# Side-chain replacements in a minibinder against an archaeal phosphoserine phosphatase

The surface that this 64-residue minibinder covers on its target, an archaeal phosphoserine phosphatase, consists of an exposed β-strand edge and the helices and loops around it. It offers backbone hydrogen bonds, aromatic and aliphatic side chains, and charges of both signs.

Target sequence: MAALVKLVVFDLENTLIFNEFLPELAAIVGKEAEVAAITRAGIDGQIDWENGFRARAERLRGLTQAQVLRAARQLRPVPGAKEFVDWLRAQASKVVLVTGGPREVAESALELFEADAAFSNEFHYEDGRFTGSVTVHVSPQSKGEIVRELATKWRIEKDEIVAVGDGVMDVPLLSEAGLRLAINSEGKLKDHVDFETSDFREAQRWLARQMADRPAKSGQND

Starting binder sequence: MSDDDKKYVNTMGVIFYNKDGKPVSASGEMTSDGVTLLSSDEEDLSAEEFKKYFNNPDSFRRRR

Predicted structure:
Amino acid sequence: MAALVKLVVFDLENTLIFNEFLPELAAIVGKEAEVAAITRAGIDGQIDWENGFRARAERLRGLTQAQVLRAARQLRPVPGAKEFVDWLRAQASKVVLVTGGPREVAESALELFEADAAFSNEFHYEDGRFTGSVTVHVSPQSKGEIVRELATKWRIEKDEIVAVGDGVMDVPLLSEAGLRLAINSEGKLKDHVDFETSDFREAQRWLARQMADRPAKSGQND
Amino acid sequence: MSDDDKKYVNTMGVIFYNKDGKPVSASGEMTSDGVTLLSSDEEDLSAEEFKKYFNNPDSFRRRR
Repeated sequence: MAALVKLVVFDLENTLIFNEFLPELAAIVGKEAEVAAITRAGIDGQIDWENGFRARAERLRGLTQAQVLRAARQLRPVPGAKEFVDWLRAQASKVVLVTGGPREVAESALELFEADAAFSNEFHYEDGRFTGSVTVHVSPQSKGEIVRELATKWRIEKDEIVAVGDGVMDVPLLSEAGLRLAINSEGKLKDHVDFETSDFREAQRWLARQMADRPAKSGQND
Repeated sequence: MSDDDKKYVNTMGVIFYNKDGKPVSASGEMTSDGVTLLSSDEEDLSAEEFKKYFNNPDSFRRRR
């Protein structure tokens, strides 16, 4: 059955691309160590994800939007990622990206992967310079909420959704899908996914087999 | 589960292609009651058009 998978949702960083944008932007302003220390504090449980994100972004105050755009246009796709997304698009699946990165990154990724939509966070600028102030639309929890709301509004069943991520911050996203794929997770998602690989060609073969083995929905032609 | 839990949907920042194939960035709210437009970088994006995008998957546009 073609189009058994109606929606595929991807995390961006370390899933479709190698870039980690807050560290890369920190390098531009010489704040790598400060940003890394805040990241470590989050890993150690000393600051929640959203407050950690805001604190890291604050260290990036003074970046020009041109610098952010330039960094956002230097995406480094994971090998095979583009081909995997092309294959999904050929199946008539809707492809949605979710990222904790800023709008500039999401727009570049939307274009590169020819996705249907991208959800992101937002940097605020004054006179072309990042103020350090952000709006958080995408967090680990809200990734799952986005998928749930899209599925509800589009009348897509959980078993028609694929979610793809790389880390424990993607567990809420993965929990909203009936087919859950981990990319380069190094076992961190063992109990939260149906398949784990570091190779998108292997991911494609696995997903194609799942689509062939699953019963077609009751001949529904919506 | 309380009624307040049903209303705790985050704001969203979304980029999608409008009917002309142009990328549009919008901020909105997604709740159990629907989708509300708060702002966008496209002057012509109406609240109705934004809502239509999220209430009908056939309104999805790919880059032309």

In the starting design, the binder's first strand pairs with the backbone of target Ala118 and Ser120. Other binder residues reach target Arg103 and Leu110 in one flanking helix, and target Lys153 and Trp154 in another. All structures and binding changes here are computed predictions, not experimental observations.

Each variant makes one replacement in the working design, meaning the best binder so far.

1. Is predicted binding increased, decreased or unchanged by p.Gly13His? Increased. Gly13, in the binder's first strand, offers only a backbone hydrogen bond to target Ser120. Histidine keeps that bond, lays its ring against target Arg103, Glu122 and His137, and hydrogen-bonds to the glutamate. Binder Asp41 also gains a salt bridge to target Arg103. A polar ring probably suits this site because it fills empty space among polar neighbours. His13 is carried forward into the working design.

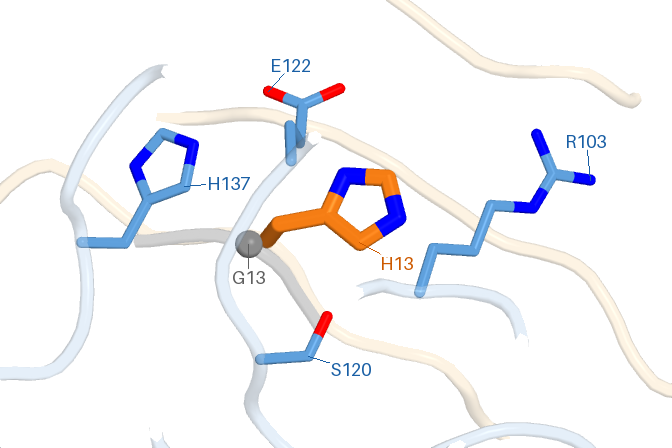
The p.Gly13His site with target Arg103, Ser120, Glu122 and His137; close-ups show the old side chain in gray, the new one in orange and target residues in blue. Each close-up shows one of several predicted models, with close polar atoms joined by dashes; the text follows the consensus of the predictions, so the two can differ.

2. How does p.Met12Gln compare with the working design? It probably underperforms, and by a wide margin. Met12, also in the binder's first strand, rests against target Phe119 and makes a backbone hydrogen bond to target His137. Glutamine loses that bond but lies against target Phe119 and Ile146. The likely cost is placing an amide, which needs water or hydrogen-bond partners, on a hydrophobic patch that suits methionine.

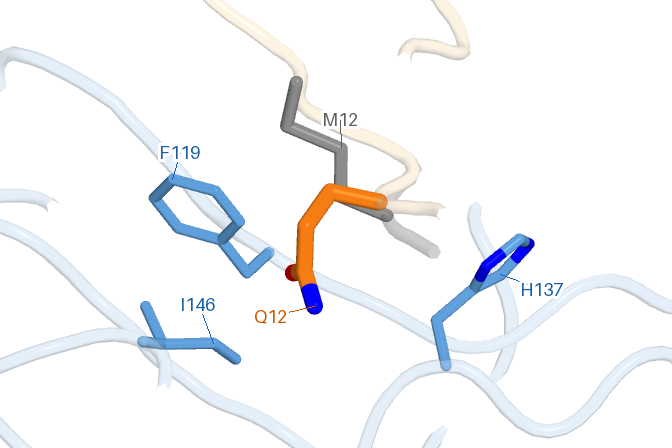
The p.Met12Gln site with target Phe119, His137 and Ile146.

3. Is the p.Asp41Ser variant predicted to be a stronger binder? No, it should bind about as well. Asp41, in a binder loop, forms a salt bridge with target Arg103, whereas serine makes no lasting contact. The hydrogen bond from binder Ser25 to the same arginine also disappears. These interactions may be worth little overall because water competes for the same groups.

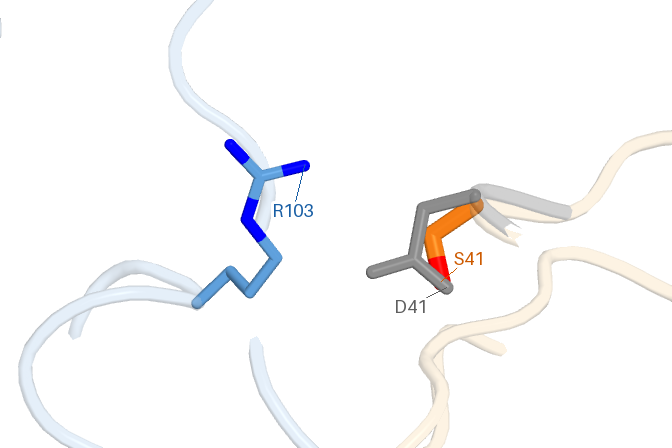
The p.Asp41Ser site with target Arg103.

4. Does p.Asp41Asn leave predicted binding unchanged? Yes, essentially unchanged. Asparagine has nearly the shape of aspartate but no charge, and again target Arg103 loses both the salt bridge and its hydrogen bond with binder Ser25. The two neutral replacements together suggest that this loop's charge is dispensable. Neither brings a gain, so the working design keeps Asp41.

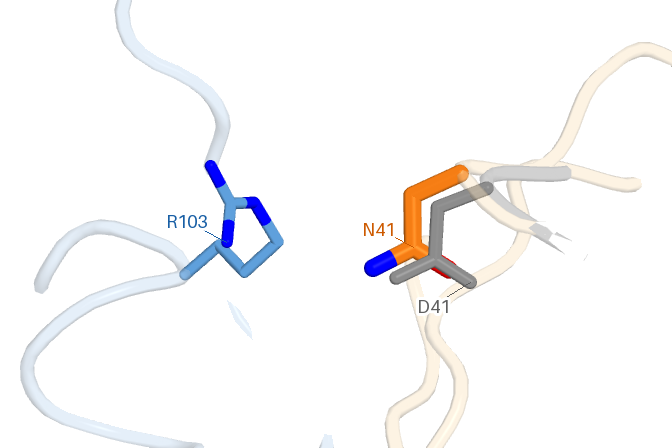
The p.Asp41Asn site with target Arg103.

5. Would you expect p.Val35Ser to destabilise the binder–target complex? Yes, the complex is predicted to be less stable. Val35, in the binder's third strand, sits against target Lys153, which serine only grazes. Binder Met12 also loses its backbone hydrogen bond to target His137. Lysine has a long hydrocarbon stem beneath its charged tip, and valine's methyl groups probably cover that stem better than a small hydroxyl side chain can.

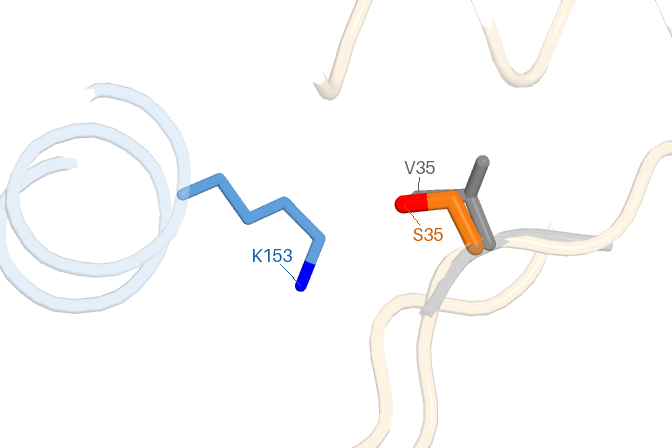
The p.Val35Ser site with target Lys153.

6. Does p.Phe16Tyr increase modelled binding, decrease it or leave it unchanged? It leaves it about unchanged. Phe16, in the binder's first strand, only brushes target Leu110, Asp116 and Ala117, and tyrosine brushes the first two. The added hydroxyl seems to find little to do. Elsewhere, binder Pro23 meets target Glu107, and binder Met12 loses its backbone bond to target His137. That loss alone is therefore unlikely to explain variants 2 and 5.

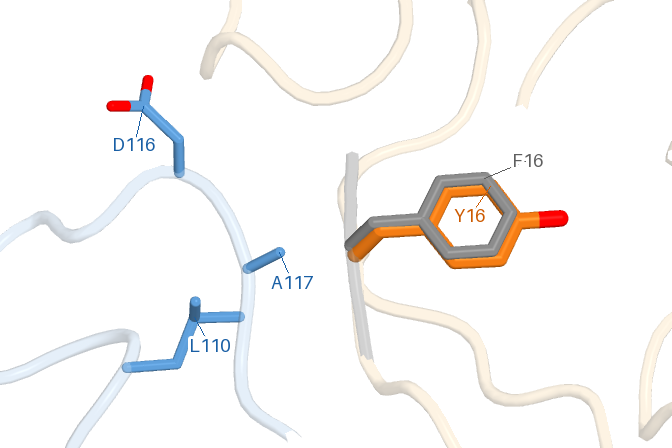
The p.Phe16Tyr site with target Leu110, Asp116 and Ala117.

7. How does p.Phe60Glu fare against the working design? It probably matches it. Phe60, in a binder loop, lies against target Asp116, Ala117 and Trp154, and glutamate gives up these contacts. Binder Ser25 also loses its bond to target Arg103. Meanwhile binder Phe16 settles against target Ala117, and binder Tyr53 gains hydrogen bonds with target Asp116 and Trp154. These adjustments may compensate for the missing ring.

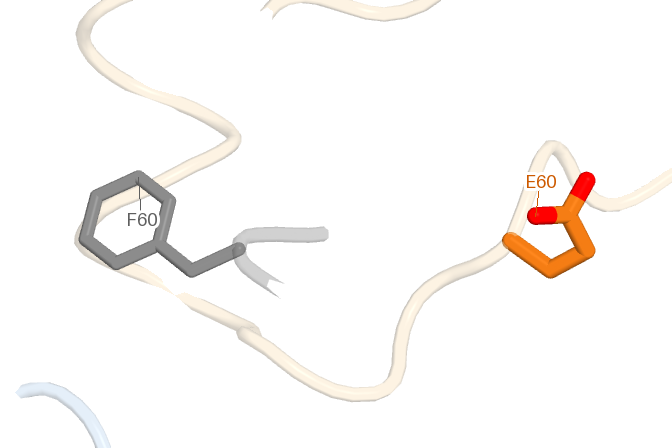
The p.Phe60Glu site, with the old binder superimposed on the new pose and no target residue near enough to draw.

8. Is the p.Phe60Arg variant expected to bind more strongly? No, about as well. Arginine also surrenders the ring's contacts and only skims target Lys94, while the bond between binder Ser25 and target Arg103 goes again. This time no compensating contacts appear, so the simpler inference is that binder Phe60 contributes less than its snug position suggests.

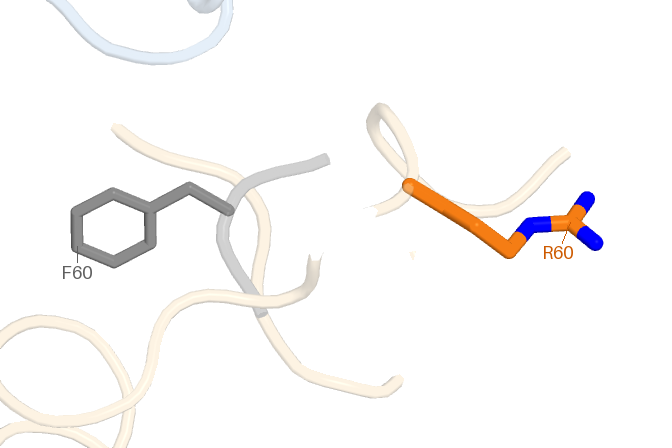
The p.Phe60Arg site, with the old binder superimposed on the new pose and no target residue near enough to draw.

9. Does computed binding stay the same with p.Tyr8Ser? Yes, about the same. Neither tyrosine nor serine in this binder loop keeps hold of the target, so removing the ring presumably takes nothing from the interface. A salt bridge appears between binder Arg62 and target Glu114, without evident benefit.

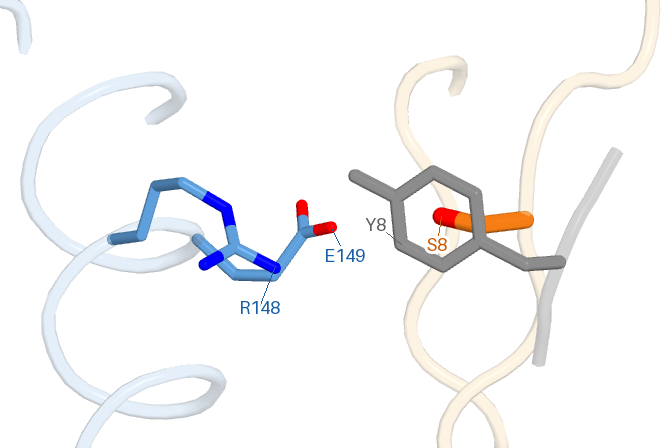
The p.Tyr8Ser site with target Arg148 and Glu149.

10. Would you expect p.Pro57Phe to destabilise the complex? No, its predicted stability stays about level. Pro57, in a binder loop, contacts target Lys94 and Trp154 and makes a backbone hydrogen bond to that lysine. Phenylalanine keeps all this and extends to target Lys6 and Ile156, while binder Arg62 again pairs with target Glu114. The contacts do not explain why the larger footprint brings no gain.

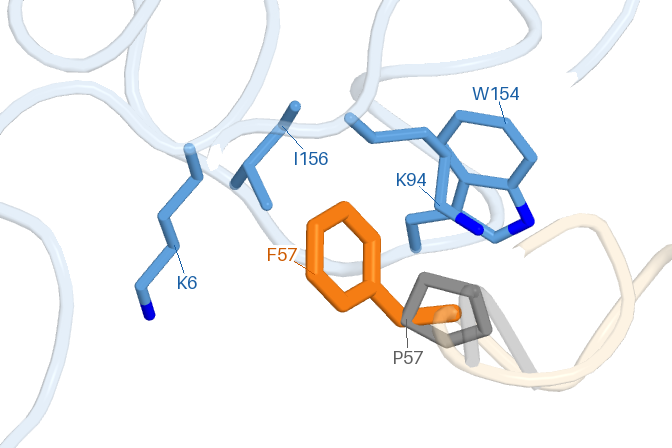
The p.Pro57Phe site with target Lys6, Lys94, Trp154 and Ile156.

11. Is predicted binding higher, lower or unchanged after p.Arg62His? Roughly unchanged. Arg62, in the loop at the binder's C-terminal end, holds its positive charge close to that of target Arg89. Histidine removes this proximity but finds no stable partner, and binder Met30 gains contact with target Lys153. The repulsion may be mild to begin with, perhaps because solvent screens it.

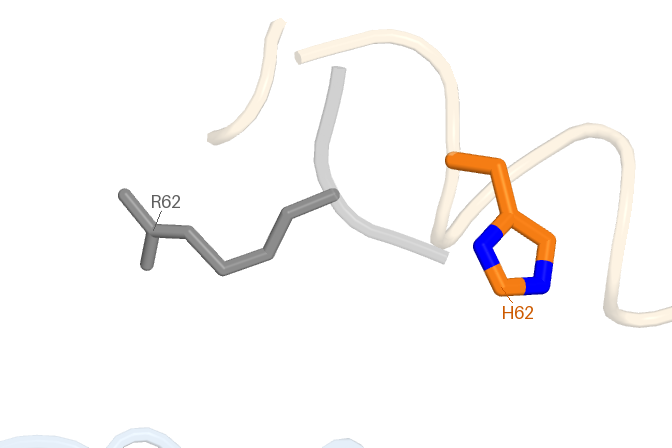
The p.Arg62His site, with the old binder superimposed on the new pose and no target residue near enough to draw.

12. How does p.Arg62Tyr measure up to the working design? It probably performs about equally. Tyrosine likewise forms no persistent contact, and now binder Arg63 comes near target Arg89, so like charges still meet. Binder Phe16 and Met30 gain contacts with target Ala117 and Lys153, respectively, to no clear effect. Binder position 62 appears to tolerate quite different side chains.

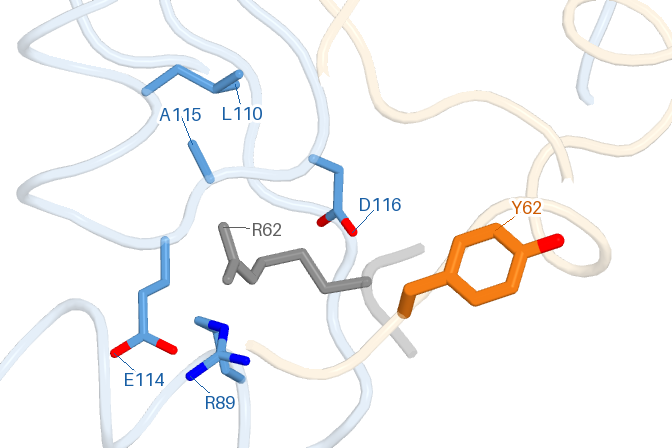
The p.Arg62Tyr site with target Arg89, Leu110, Glu114, Ala115 and Asp116.

13. Is the p.Met12Trp variant a stronger binder? No, it is predicted to be weaker. Tryptophan preserves both the contact with target Phe119 and the backbone bond to target His137. Elsewhere, binder Phe60 gains a backbone bond to target Lys94, but binder Val35 parts from target Lys153. The bulky, rigid ring may disturb the surrounding fit. Taken with glutamine, this suggests that binder position 12 needs a side chain that is both nonpolar and adaptable in shape.

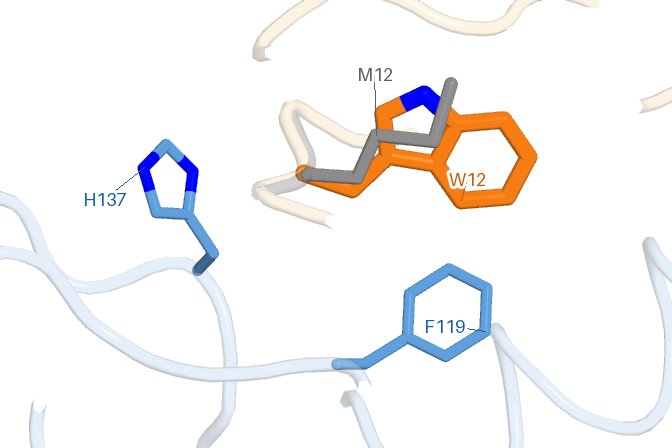
The p.Met12Trp site with target Phe119 and His137.

14. Does p.Phe60Trp leave modelled binding unchanged? Yes, more or less. Tryptophan retains the contacts with target Asp116, Ala117 and Trp154 and adds target Val96, Phe119 and Leu150, while binder Met12 loses its backbone bond to target His137. Acidic, basic and larger aromatic side chains all fare like phenylalanine here, which suggests that binder position 60 bears little of the load.

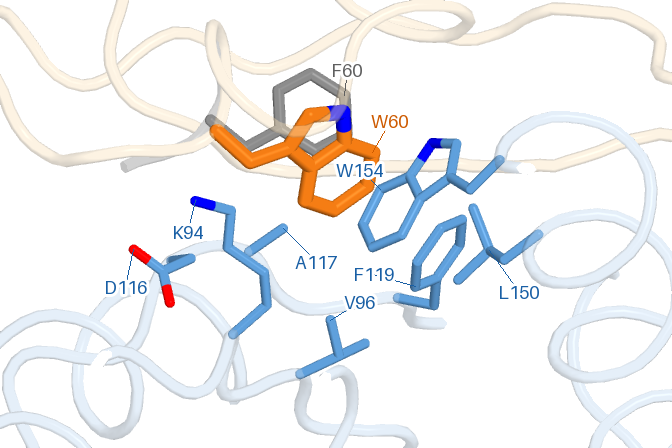
The p.Phe60Trp site with target Lys94, Val96, Asp116, Ala117, Phe119, Leu150 and Trp154.

15. Would you expect p.Tyr53Met to destabilise the complex? No, the complex is predicted to be stabilised. Tyr53, in the binder's helix, has only a glancing contact with target Trp154, and methionine has no lasting one, so direct contacts do not explain the gain. Elsewhere, binder Val9 meets target Glu145, binder Pro23 meets target Glu107, and binder Tyr17 hydrogen-bonds to the backbone of target Leu110. Binder Met12 loses its bond to target His137, and binder Ile15 leaves target Leu110. Methionine may act indirectly, by changing how the binder settles onto the surface. Met53 joins His13 in the working design.

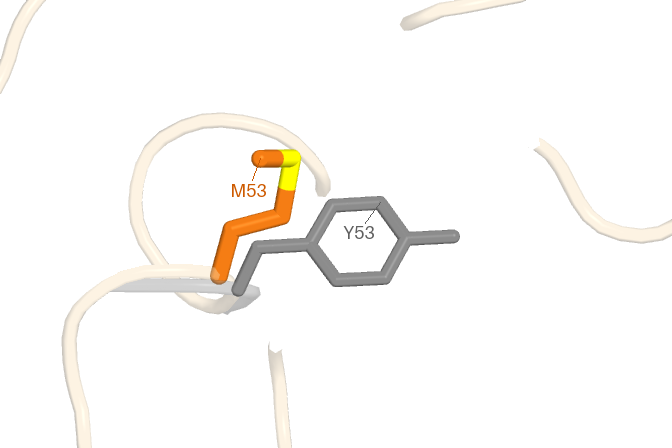
The p.Tyr53Met site, with no target residue near enough to draw.

16. Would you class predicted binding after p.Met30Arg as increased, decreased or unchanged? Decreased. Met30, in the binder's second strand, nestles against target Ile146, Glu149 and Lys153. Arginine only skirts target Ser142, Glu145 and Ile146, forming no salt bridge despite the nearby acids. Binder Thr31 and Val35 lose their hold on target Lys153, as binder Val9 does on target Glu145. This stretch of helix seems to prefer nonpolar cover for its side-chain carbons to an added charge.

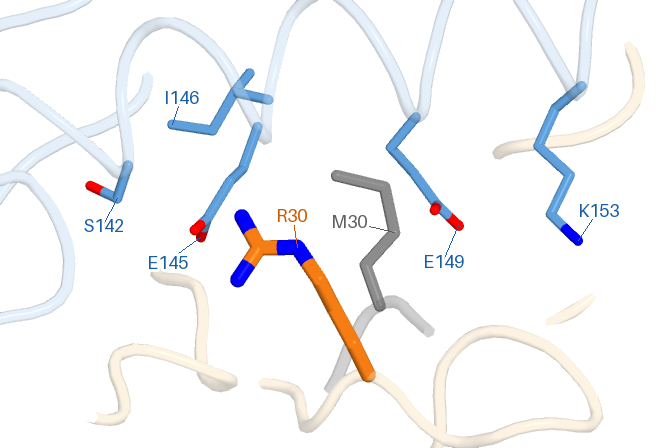
The p.Met30Arg site with target Ser142, Glu145 and Ile146.

17. How does p.Ser25Asp compare with the working design? It probably performs far worse. Ser25, in the binder's second strand, touches target Arg103 and hydrogen-bonds to it. Aspartate stays in contact and forms a salt bridge, and binder Ile15 regains target Leu110. However, binder Pro23 loses target Glu111, binder Val35 loses target Lys153, and binder Arg62 loses a hydrogen bond to the backbone of target Arg89. Fitting in a carboxylate and stripping away its water may cost much more than the ion pair returns.

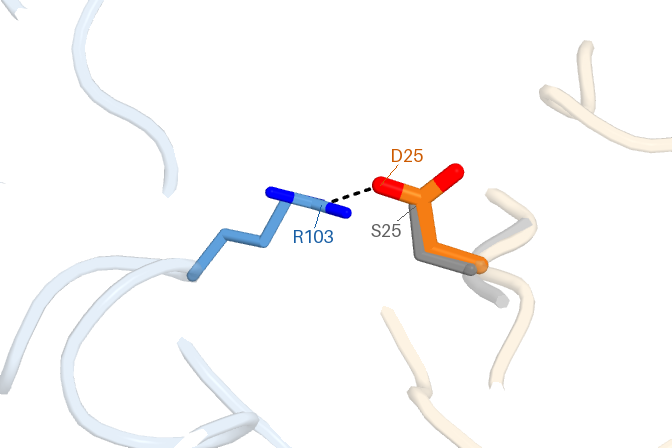
The p.Ser25Asp site with target Arg103.

18. Is the p.Ser25Pro variant a stronger binder? No, its computed binding is weaker. Proline loses serine's contact with target Arg103, and the binder shifts on the surface. Binder His13 loses its backbone pairing with target Ser120 and its contact with target Glu122, and binder Thr11 loses its bond to target His137. New contacts from binder Val9 to target Glu149, and from binder Asn10 to target Phe119 and His137, do not make up the difference. Proline restricts the backbone and lacks an amide hydrogen, so it probably distorts the strand.

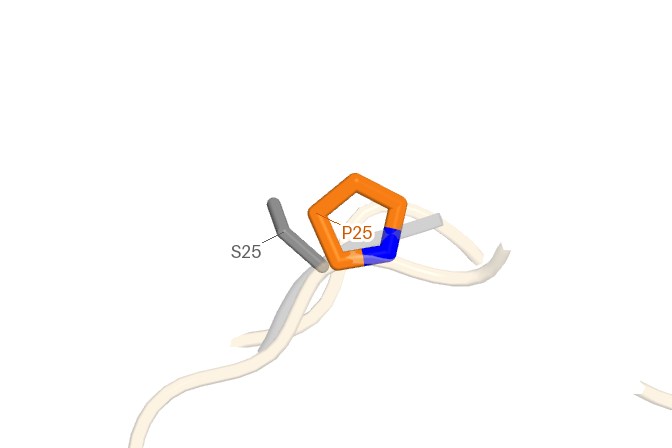
The p.Ser25Pro site, with the old binder superimposed on the new pose and no target residue near enough to draw.

The best design overall is variant 15, which carries p.Gly13His and p.Tyr53Met. It is predicted to bind far better than the starting design, and its interface is modelled with confidence.

Final binder sequence: MSDDDKKYVNTMHVIFYNKDGKPVSASGEMTSDGVTLLSSDEEDLSAEEFKKMFNNPDSFRRRR

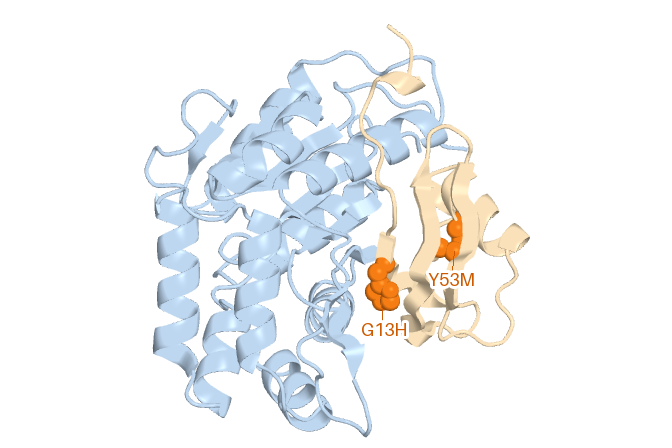
The whole final complex, with the target in pale blue, the binder in pale orange and the side chains that differ from the start as orange spheres.

Against this target, the predictions favour a binder strand paired with target Ala118 and Ser120, with closely fitted side chains around it. On that strand they favour histidine over glycine at binder position 13, among target Arg103, Glu122 and His137, and flexible, nonpolar methionine at binder position 12, against target Phe119. On the other strands they favour small, neutral binder Ser25 beside target Arg103, and nonpolar binder Met30 and Val35 along the helix bearing target Lys153. Methionine is also preferred to tyrosine at binder position 53, apparently for indirect reasons.

The replacements tried at binder positions 8, 16, 41, 57, 60 and 62 make little predicted difference, even when they enlarge the footprint or remove a salt bridge. What the predictions disfavour in the binder is an amide or a bulky ring at position 12, aspartate or proline at 25, arginine at 30 and serine at 35.